Target: NUDIX hydrolase from Actinomycetes.

Target sequence: MVNVVRRNARAILIDGDDLVLIKRTKPGREPYWVTVGGGVDPEDPSVEDALRREVFEELGGNAVDPVQVYVLTEPKDDGIVVQHFFLCRLHGMDLSRRTGAEFGRPERGGYEVVRVPFTREGIRGIDLMPPELADYLAANAEGLLSLFNTRVTRS

Starting binder sequence: SINIYQALEQFNASFQFDEILRMNLKELEEVLREKRSQLEDYRRQVEELKAEAEAAGDAAALEELKYAKEQLDGIEDFLDLFADYIKELRRERQ

In silico complex, binder last:
């Protein structure tokens, strides 16, 4: 059995028709973008609860109507990292909770919350990491948004 | 356990949602039926792996299978969204 050395919960986080991401900037490097999210902790009751916790910790917001739509495995050390991706909506945001923790570590570079149109062009216009997620979203953004908007109409 | 996550990754990648938006109702219903059948095959596989892990007393495997089941439940919820999309299209075309 392969060893799972880390498990992450990641948000394909929608605000209106935009994908909410973290833009990373480091001196001497090209910027890249990552999803909001992080490690599943032992005290999290589920991956979905870890997702909600991470969105609250990083944005001060709520991940609403999460649906796990994608999983990615990546080699790491003598095992794998499993990344669980949830399509969800963002309700609220309070970045004041990030200010002290984020800006105390300048050597790690910048962390900026950004919005990118949730379209093939929006996705392809940035260096979204990991590349497998970027390929998945570029092929599926319009369809995912259309299906997801059906839920909002009915609930 | 790596096989189940890689299989689910391939299952997710097999969706072509931009093409789905161009399909007629008959085609959409067939895609939904096919994807639901594939999901049931994965559920049976997870149940077989769970039985093997229980027989072996493999607590780590049982923990990983809980995560796999959670993902399958999420995919089922997503396929229910797809079913709702089809129902809405059917109403618009009455």
């Amino acid at each position: 059995m392969v060893n799972v050395v880390r498990r992450n919960a990641r948000a394909i986080l929608i605000d209106g028709d935009d994908l909410v991401l973290i833009k990373r900037t480091k001196p001497g490097r090209e910027p890249y973008w990552v999803t909001v999210g992080g490690g599943v902790d032992p005290e999290d009751p589920s991956v979905e609860d870890a997702l909600r916790r991470e969105v609250f910790e990083e944005l001060g917001g709520n991940a609403v109507d999460p649906v796990q739509v994608y999983v990615l495995t990546e080699p790491k050390d003598d095992g794998i990292v499993v990344q669980h991706f949830f399509l969800c909506r963002l309700h609220g945001m309070d970045l004041s909770r990030r200010t002290g923790a984020e800006f105390g570590r300048p050597e790690r570079g910048g962390y900026e919350v950004v919005r990118v149109p949730f379209t093939r062009e929006g996705i392809r216009g940035i260096d979204l990491m990991p590349p497998e997620l970027a390929d998945y979203l570029a092929a599926n953004a319009e369809g995912l948004l259309s299906l997801f908007n059906t839920r909002v109409t009915r609930s | 356990s790596i096989n189940i996550y890689q299989a689910l990754e391939q299952f997710n990648a097999s969706f072509q949602f931009d093409e789905i938006l161009r399909m007629n109702l008959k085609e959409l219903e067939e895609v939904l039926r096919e994807k639901r059948s594939q999901l049931e095959d994965y559920r049976r596989q997870v149940e077989e792996l769970k039985a093997e892990a229980e027989a072996a007393g493999d607590a780590a495997a049982l923990e990983e299978l809980k995560y796999a089941k959670e993902q399958l439940d999420g995919i089922e919820d997503f396929l229910d969204l797809f079913a709702d999309y089809i129902k809405e299209l059917r109403r618009e075309r009455q």

All structures and binding effects here are computed, so however plausible, they remain unmeasured predictions.

## Mutant 1

Problem: How does D18A/E70H compare with the parent, the starting binder?

Solution: It ranks far lower. In binder helix 4, Glu70 rests against target Ser46 and Val47 and hydrogen-bonds to the backbone of Val47 and Glu48; histidine only grazes target Gln68. Ala18 removes a potentially repulsive charge near target Glu142, so position 70 is the likelier culprit.

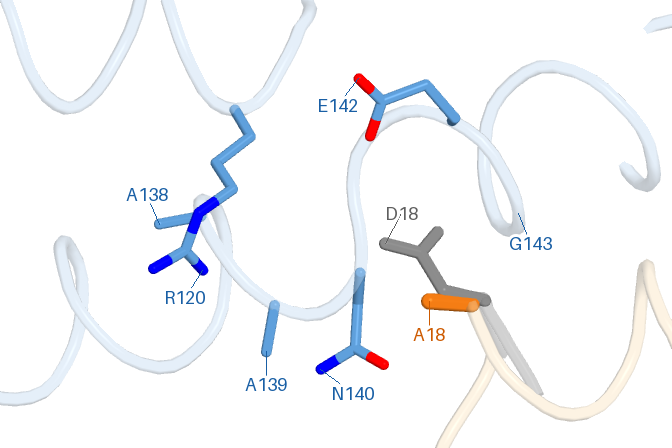
D18A near target Ala139, Asn140 and Glu142, with the old side chain gray, the new one orange and target residues blue. The close-ups each come from a single predicted structure, whose polar contacts are dashed; some don't hold up in repeat predictions, and the text doesn't count them.

## Mutant 2

Problem: What does L21F/F82M do?

Solution: Predicted affinity is lower. In binder helix 2, Leu21 lies against target Glu142 and Gly143, whereas phenylalanine meets Gly143, Ser146 and Leu147. Met82 gives up a faint touch on target Leu147. These shifts do not clearly explain the decline.

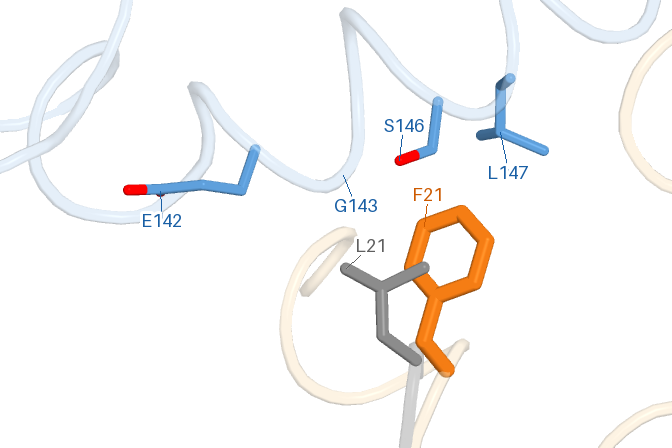
L21F beside target Glu142, Gly143, Ser146 and Leu147.

## Mutant 3

Problem: How does Y5N/L8M/E64L fare?

Solution: It is expected to reduce affinity sharply. Target Arg7 loses both a hydrogen bond from binder Tyr5 and a salt bridge from Glu64, which may leave its charge poorly satisfied. Asn5 and Leu64 still pack against the target, while Met8 makes no lasting contact.

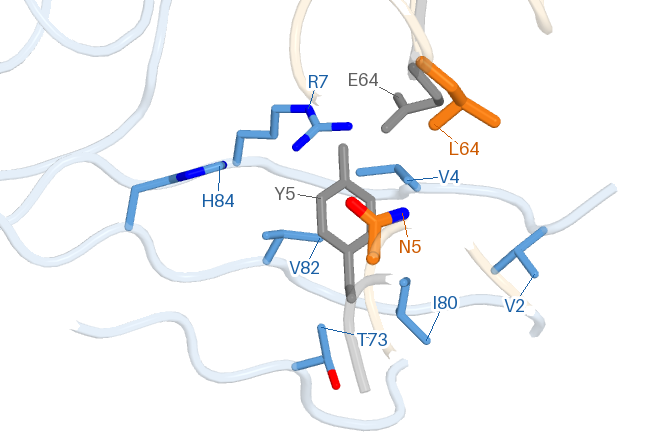
Y5N/E64L with target Val4, Arg7, Ile80 and Val82.

## Mutant 4

Problem: What follows from E9V/I75L?

Solution: The rank is essentially unchanged. In binder helix 1, Val9 retains glutamate's packing on target Val71 and Leu72 but drops its hydrogen bonds to Thr73. Leu75 gains contact with target Val69. Either those bonds matter little or the new packing compensates.

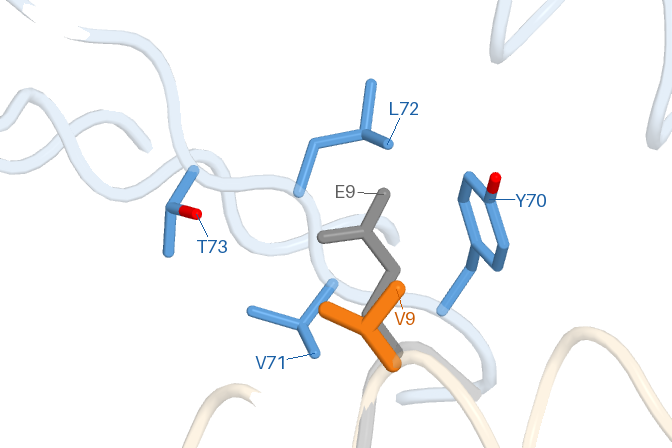
E9V beside target Val71, Leu72 and Thr73.

## Mutant 5

Problem: Where does Q6L/F17Y/E70Q rank?

Solution: Far lower than the parent. Binder Tyr17 preserves phenylalanine's contacts, and Leu6 loses only a glancing one with target Thr73. Gln70 still touches target Ser46 but forfeits the backbone hydrogen bonds, suggesting that a neutral amide cannot replace this carboxylate.

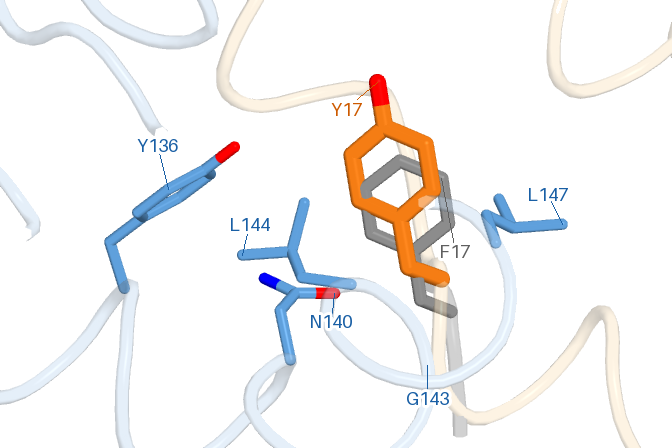
F17Y among target Asn140, Gly143, Leu144 and Leu147.

## Mutant 6

Problem: What is the effect of F78S/L81F?

Solution: The pair is expected to reduce affinity. Binder Phe78 covers a hydrophobic patch of target Val67, Val69, Leu144 and Leu147 that little serine hardly reaches. Phe81 adds contact with target Phe148, apparently without making up the difference.

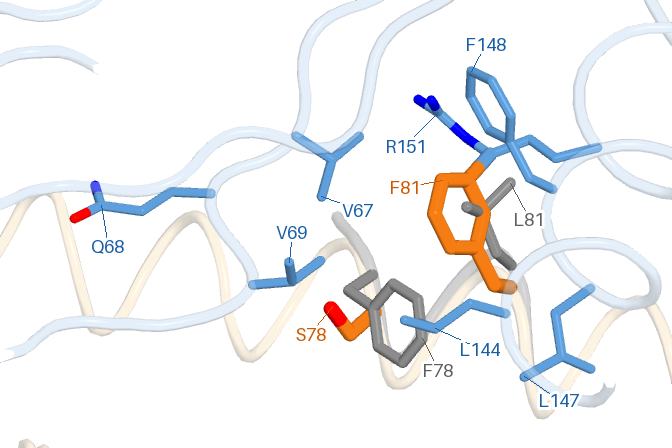
F78S/L81F with target Val67, Val69, Leu144, Leu147 and Phe148.

## Mutant 7

Problem: How does D58E/Q71H perform?

Solution: Predicted affinity holds steady. Binder His71 keeps glutamine's packing on target Gln68 and Val71, adding Tyr70 and a hydrogen bond to Gln68. Binder Asn12 meanwhile loses its bond to target Val69, perhaps cancelling the gain. Loop position 58 stays off the interface.

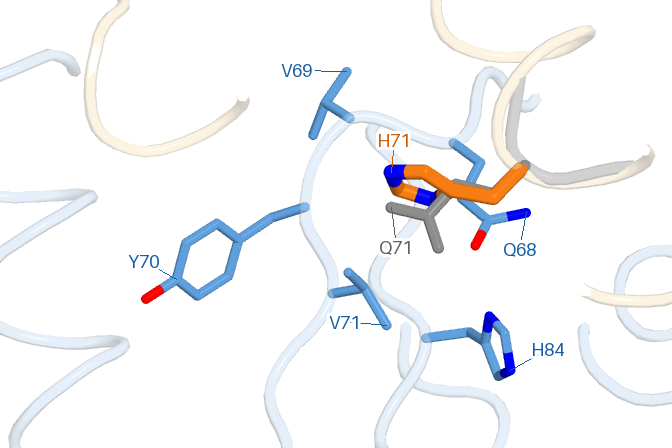
Q71H beside target Gln68, Tyr70 and Val71.

## Mutant 8

Problem: What happens with N12S/E64N/Q71I?

Solution: It ranks higher and becomes the parent. Binder position 12 moves its hydrogen bond from the backbone of target Val69 to that of Val71. Asn64 exchanges the salt bridge with target Arg7 for a bond to the Val2 backbone, and binder Glu70 now pairs with Arg7. Ile71 leaves target Gln68 and packs on Val71 and His84, a plausible home for a nonpolar side chain. No single change can be credited.

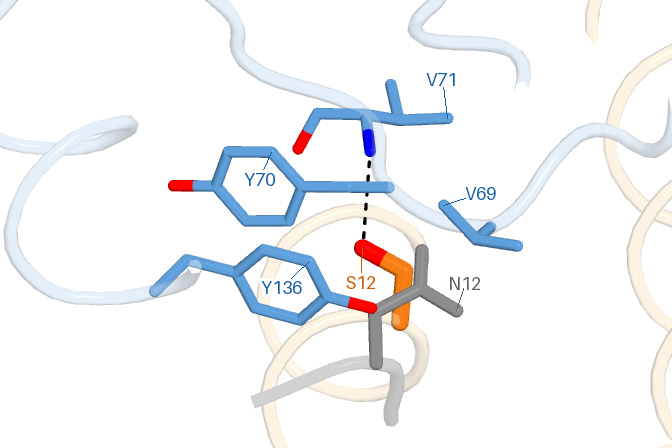
N12S beside target Val69, Tyr70 and Val71.

## Mutant 9

Problem: How does S12N/F17I/E40R compare with this parent?

Solution: They rank about level. Binder Asn12 makes the same contacts as serine. Ile17 loses target Leu147 and a backbone bond to Asn140 but still packs on Asn140, Gly143 and Leu144, so an aromatic ring seems optional. Position 40 remains out of contact.

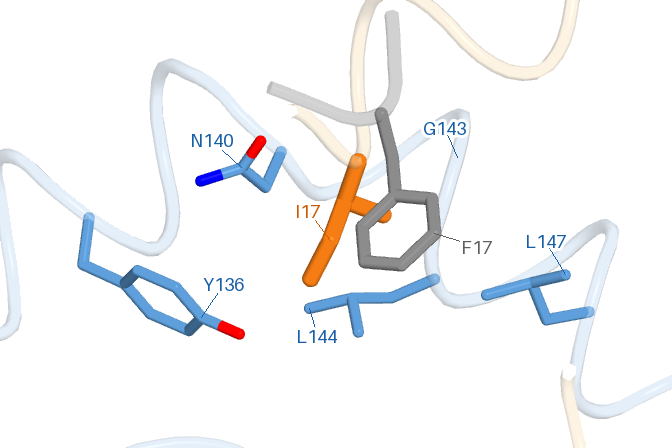
F17I with target Asn140, Gly143, Leu144 and Leu147.

## Mutant 10

Problem: What comes of E9R/N64F/E70I?

Solution: Predicted affinity is much lower. Binder Ile70 cannot form the salt bridge with target Arg7, Phe64 cannot supply the hydrogen bond to Val2, and Arg9 keeps only its packing on Leu72. Each change removes polar contacts, so all could contribute.

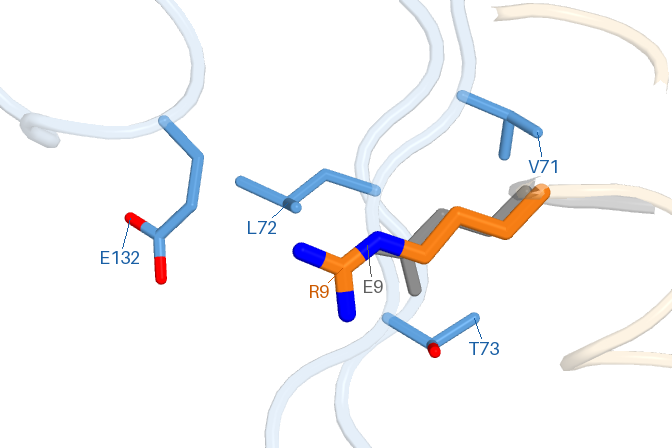
E9R near target Val71, Leu72 and Thr73.

## Mutant 11

Problem: Where does E9L/E52W/F78Q land?

Solution: About even with the parent. Binder Leu9 packs on target Val71 and Thr73 without hydrogen bonds, and Trp52 is off the interface. Gln78 keeps only Val69 of the target's hydrophobic patch. New packing by binder Ile20, Leu21 and Glu70 may compensate; either way, Phe78 appears replaceable.

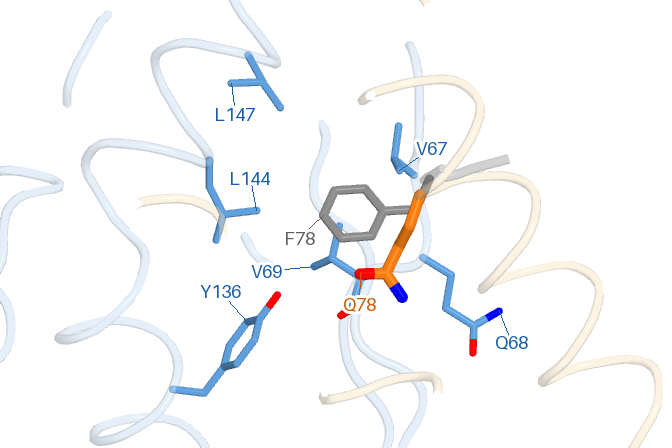
F78Q with target Val67, Val69 and Leu144.

## Mutant 12

Problem: What does E9D/A61T do?

Solution: Affinity is expected to stay much the same. Binder Asp9, though shorter, preserves the packing and the hydrogen bonds to target Thr73. Thr61 rests on target Met1 just as alanine does.

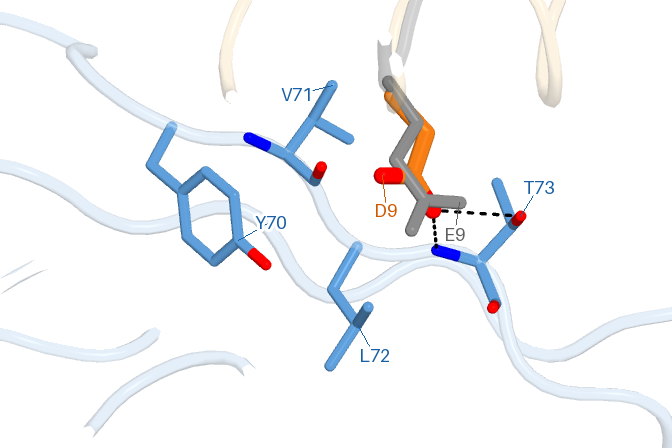
E9D beside target Val71, Leu72 and Thr73.

## Mutant 13

Problem: How does S12D/E70K/F78T fare?

Solution: This mutant ranks far lower. Binder Lys70 replaces the acidic partner of target Arg7 with a positive charge, probably the main cost. Thr78 swaps hydrophobic packing for a hydrogen bond to the target Gln68 backbone, while Asp12 keeps serine's contacts.

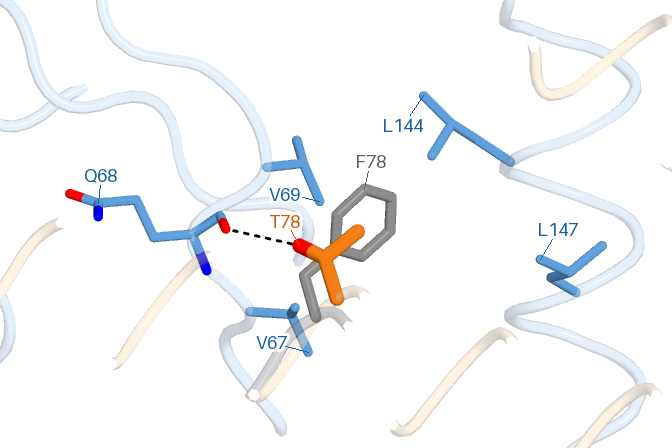
F78T with target Val67, Gln68, Val69 and Leu144.

## Mutant 14

Problem: What results from S12D/A13I/E70D?

Solution: Lower predicted affinity. Binder Asp70 retains the salt bridge with target Arg7, but Asp12 and Ile13 largely lose their predecessors' packing on target Tyr70. That loss, or aspartate's shorter reach at position 70, could be responsible.

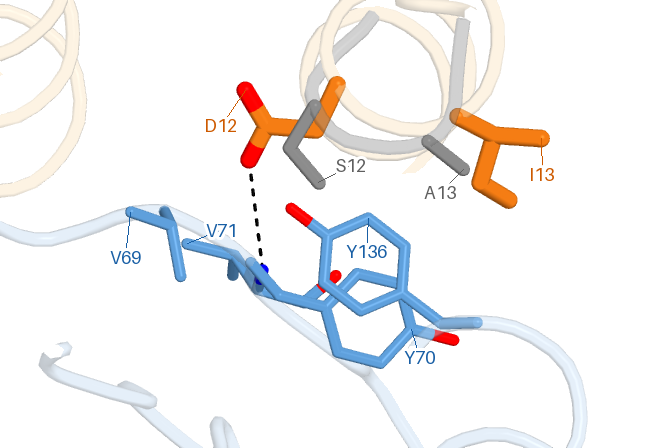
S12D/A13I near target Tyr70 and Val71.

## Mutant 15

Problem: What is the effect of S1M/D18G?

Solution: The rank hardly moves. Binder Gly18 sheds both the like-charge pairing with target Glu142 and a hydrogen bond to Gly143, which may balance out. The binder's new Met1 makes no stable contact. Tolerance at position 18 further implicates E70H in mutant 1.

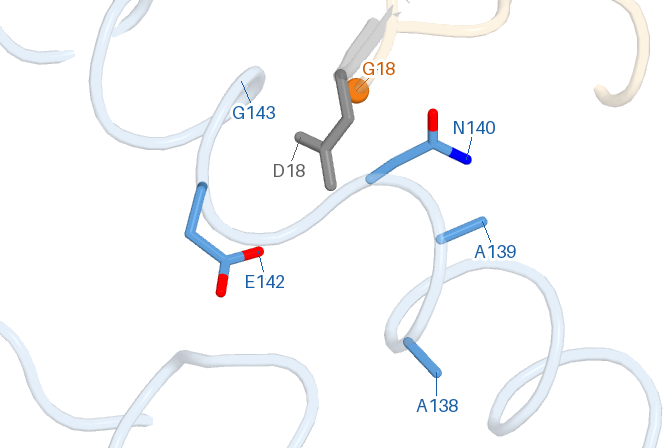
D18G near target Ala139, Asn140, Glu142 and Gly143.

## Mutant 16

Problem: How does Y5F/I75F perform?

Solution: It is expected to enhance affinity and is carried forward. Binder Phe5 keeps tyrosine's packing on target Val2, Val4, Ile80 and Val82, a nonpolar setting with little apparent use for a hydroxyl. Where Ile75 only brushes target Gln68, Phe75 lies along the strand from Gln68 to Val71. Binder Asp18 also gains a salt bridge with target Arg120. The broader coverage by Phe75 is a likely contributor, though it is not tested alone.

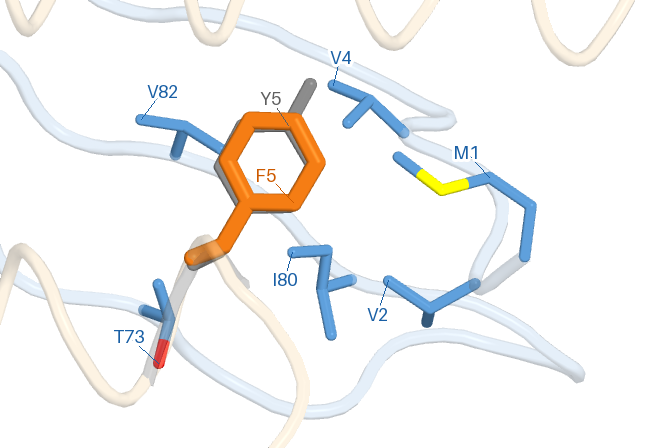
Y5F among target Val2, Val4, Ile80 and Val82.

## What the target wants

The best design overall is mutant 16, carrying Y5F/N12S/E64N/Q71I/I75F and ranking higher than the starting binder.

Final sequence: SINIFQALEQFSASFQFDEILRMNLKELEEVLREKRSQLEDYRRQVEELKAEAEAAGDAAALENLKYAKEILDGFEDFLDLFADYIKELRRERQ

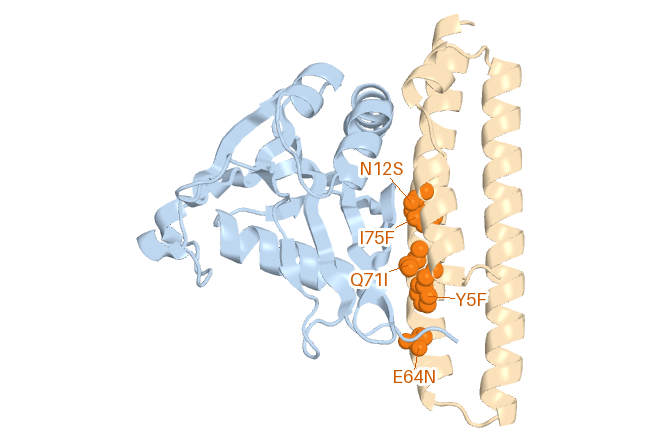
The final complex, with the target pale blue, the binder pale orange and side chains that differ from the start as orange spheres.

The predictions most consistently favor glutamate at binder position 70, facing target Arg7 and Val47. Every mutant replacing it ranks lower, and far lower when the acid is lost, although all carry other changes.

They also favor nonpolar packing on the target's strands, with Phe5 against Ile80 and Val82, and binder Ile71 and Phe75 along the Gln68 to Val71 stretch. Binder Phe17 and Phe78 cover the helix bearing target Leu144 and Leu147, though isoleucine and glutamine, respectively, are tolerated. Neutral hydrogen-bonding side chains suit the target's exposed backbone: serine or asparagine at binder position 12, and asparagine at 64. Position 9 accepts acidic or aliphatic residues.

Besides losing Glu70, the choices to avoid, with less certainty because they come in combinations, are aspartate at binder position 12, large hydrophobic residues at 64, and serine or threonine at 78.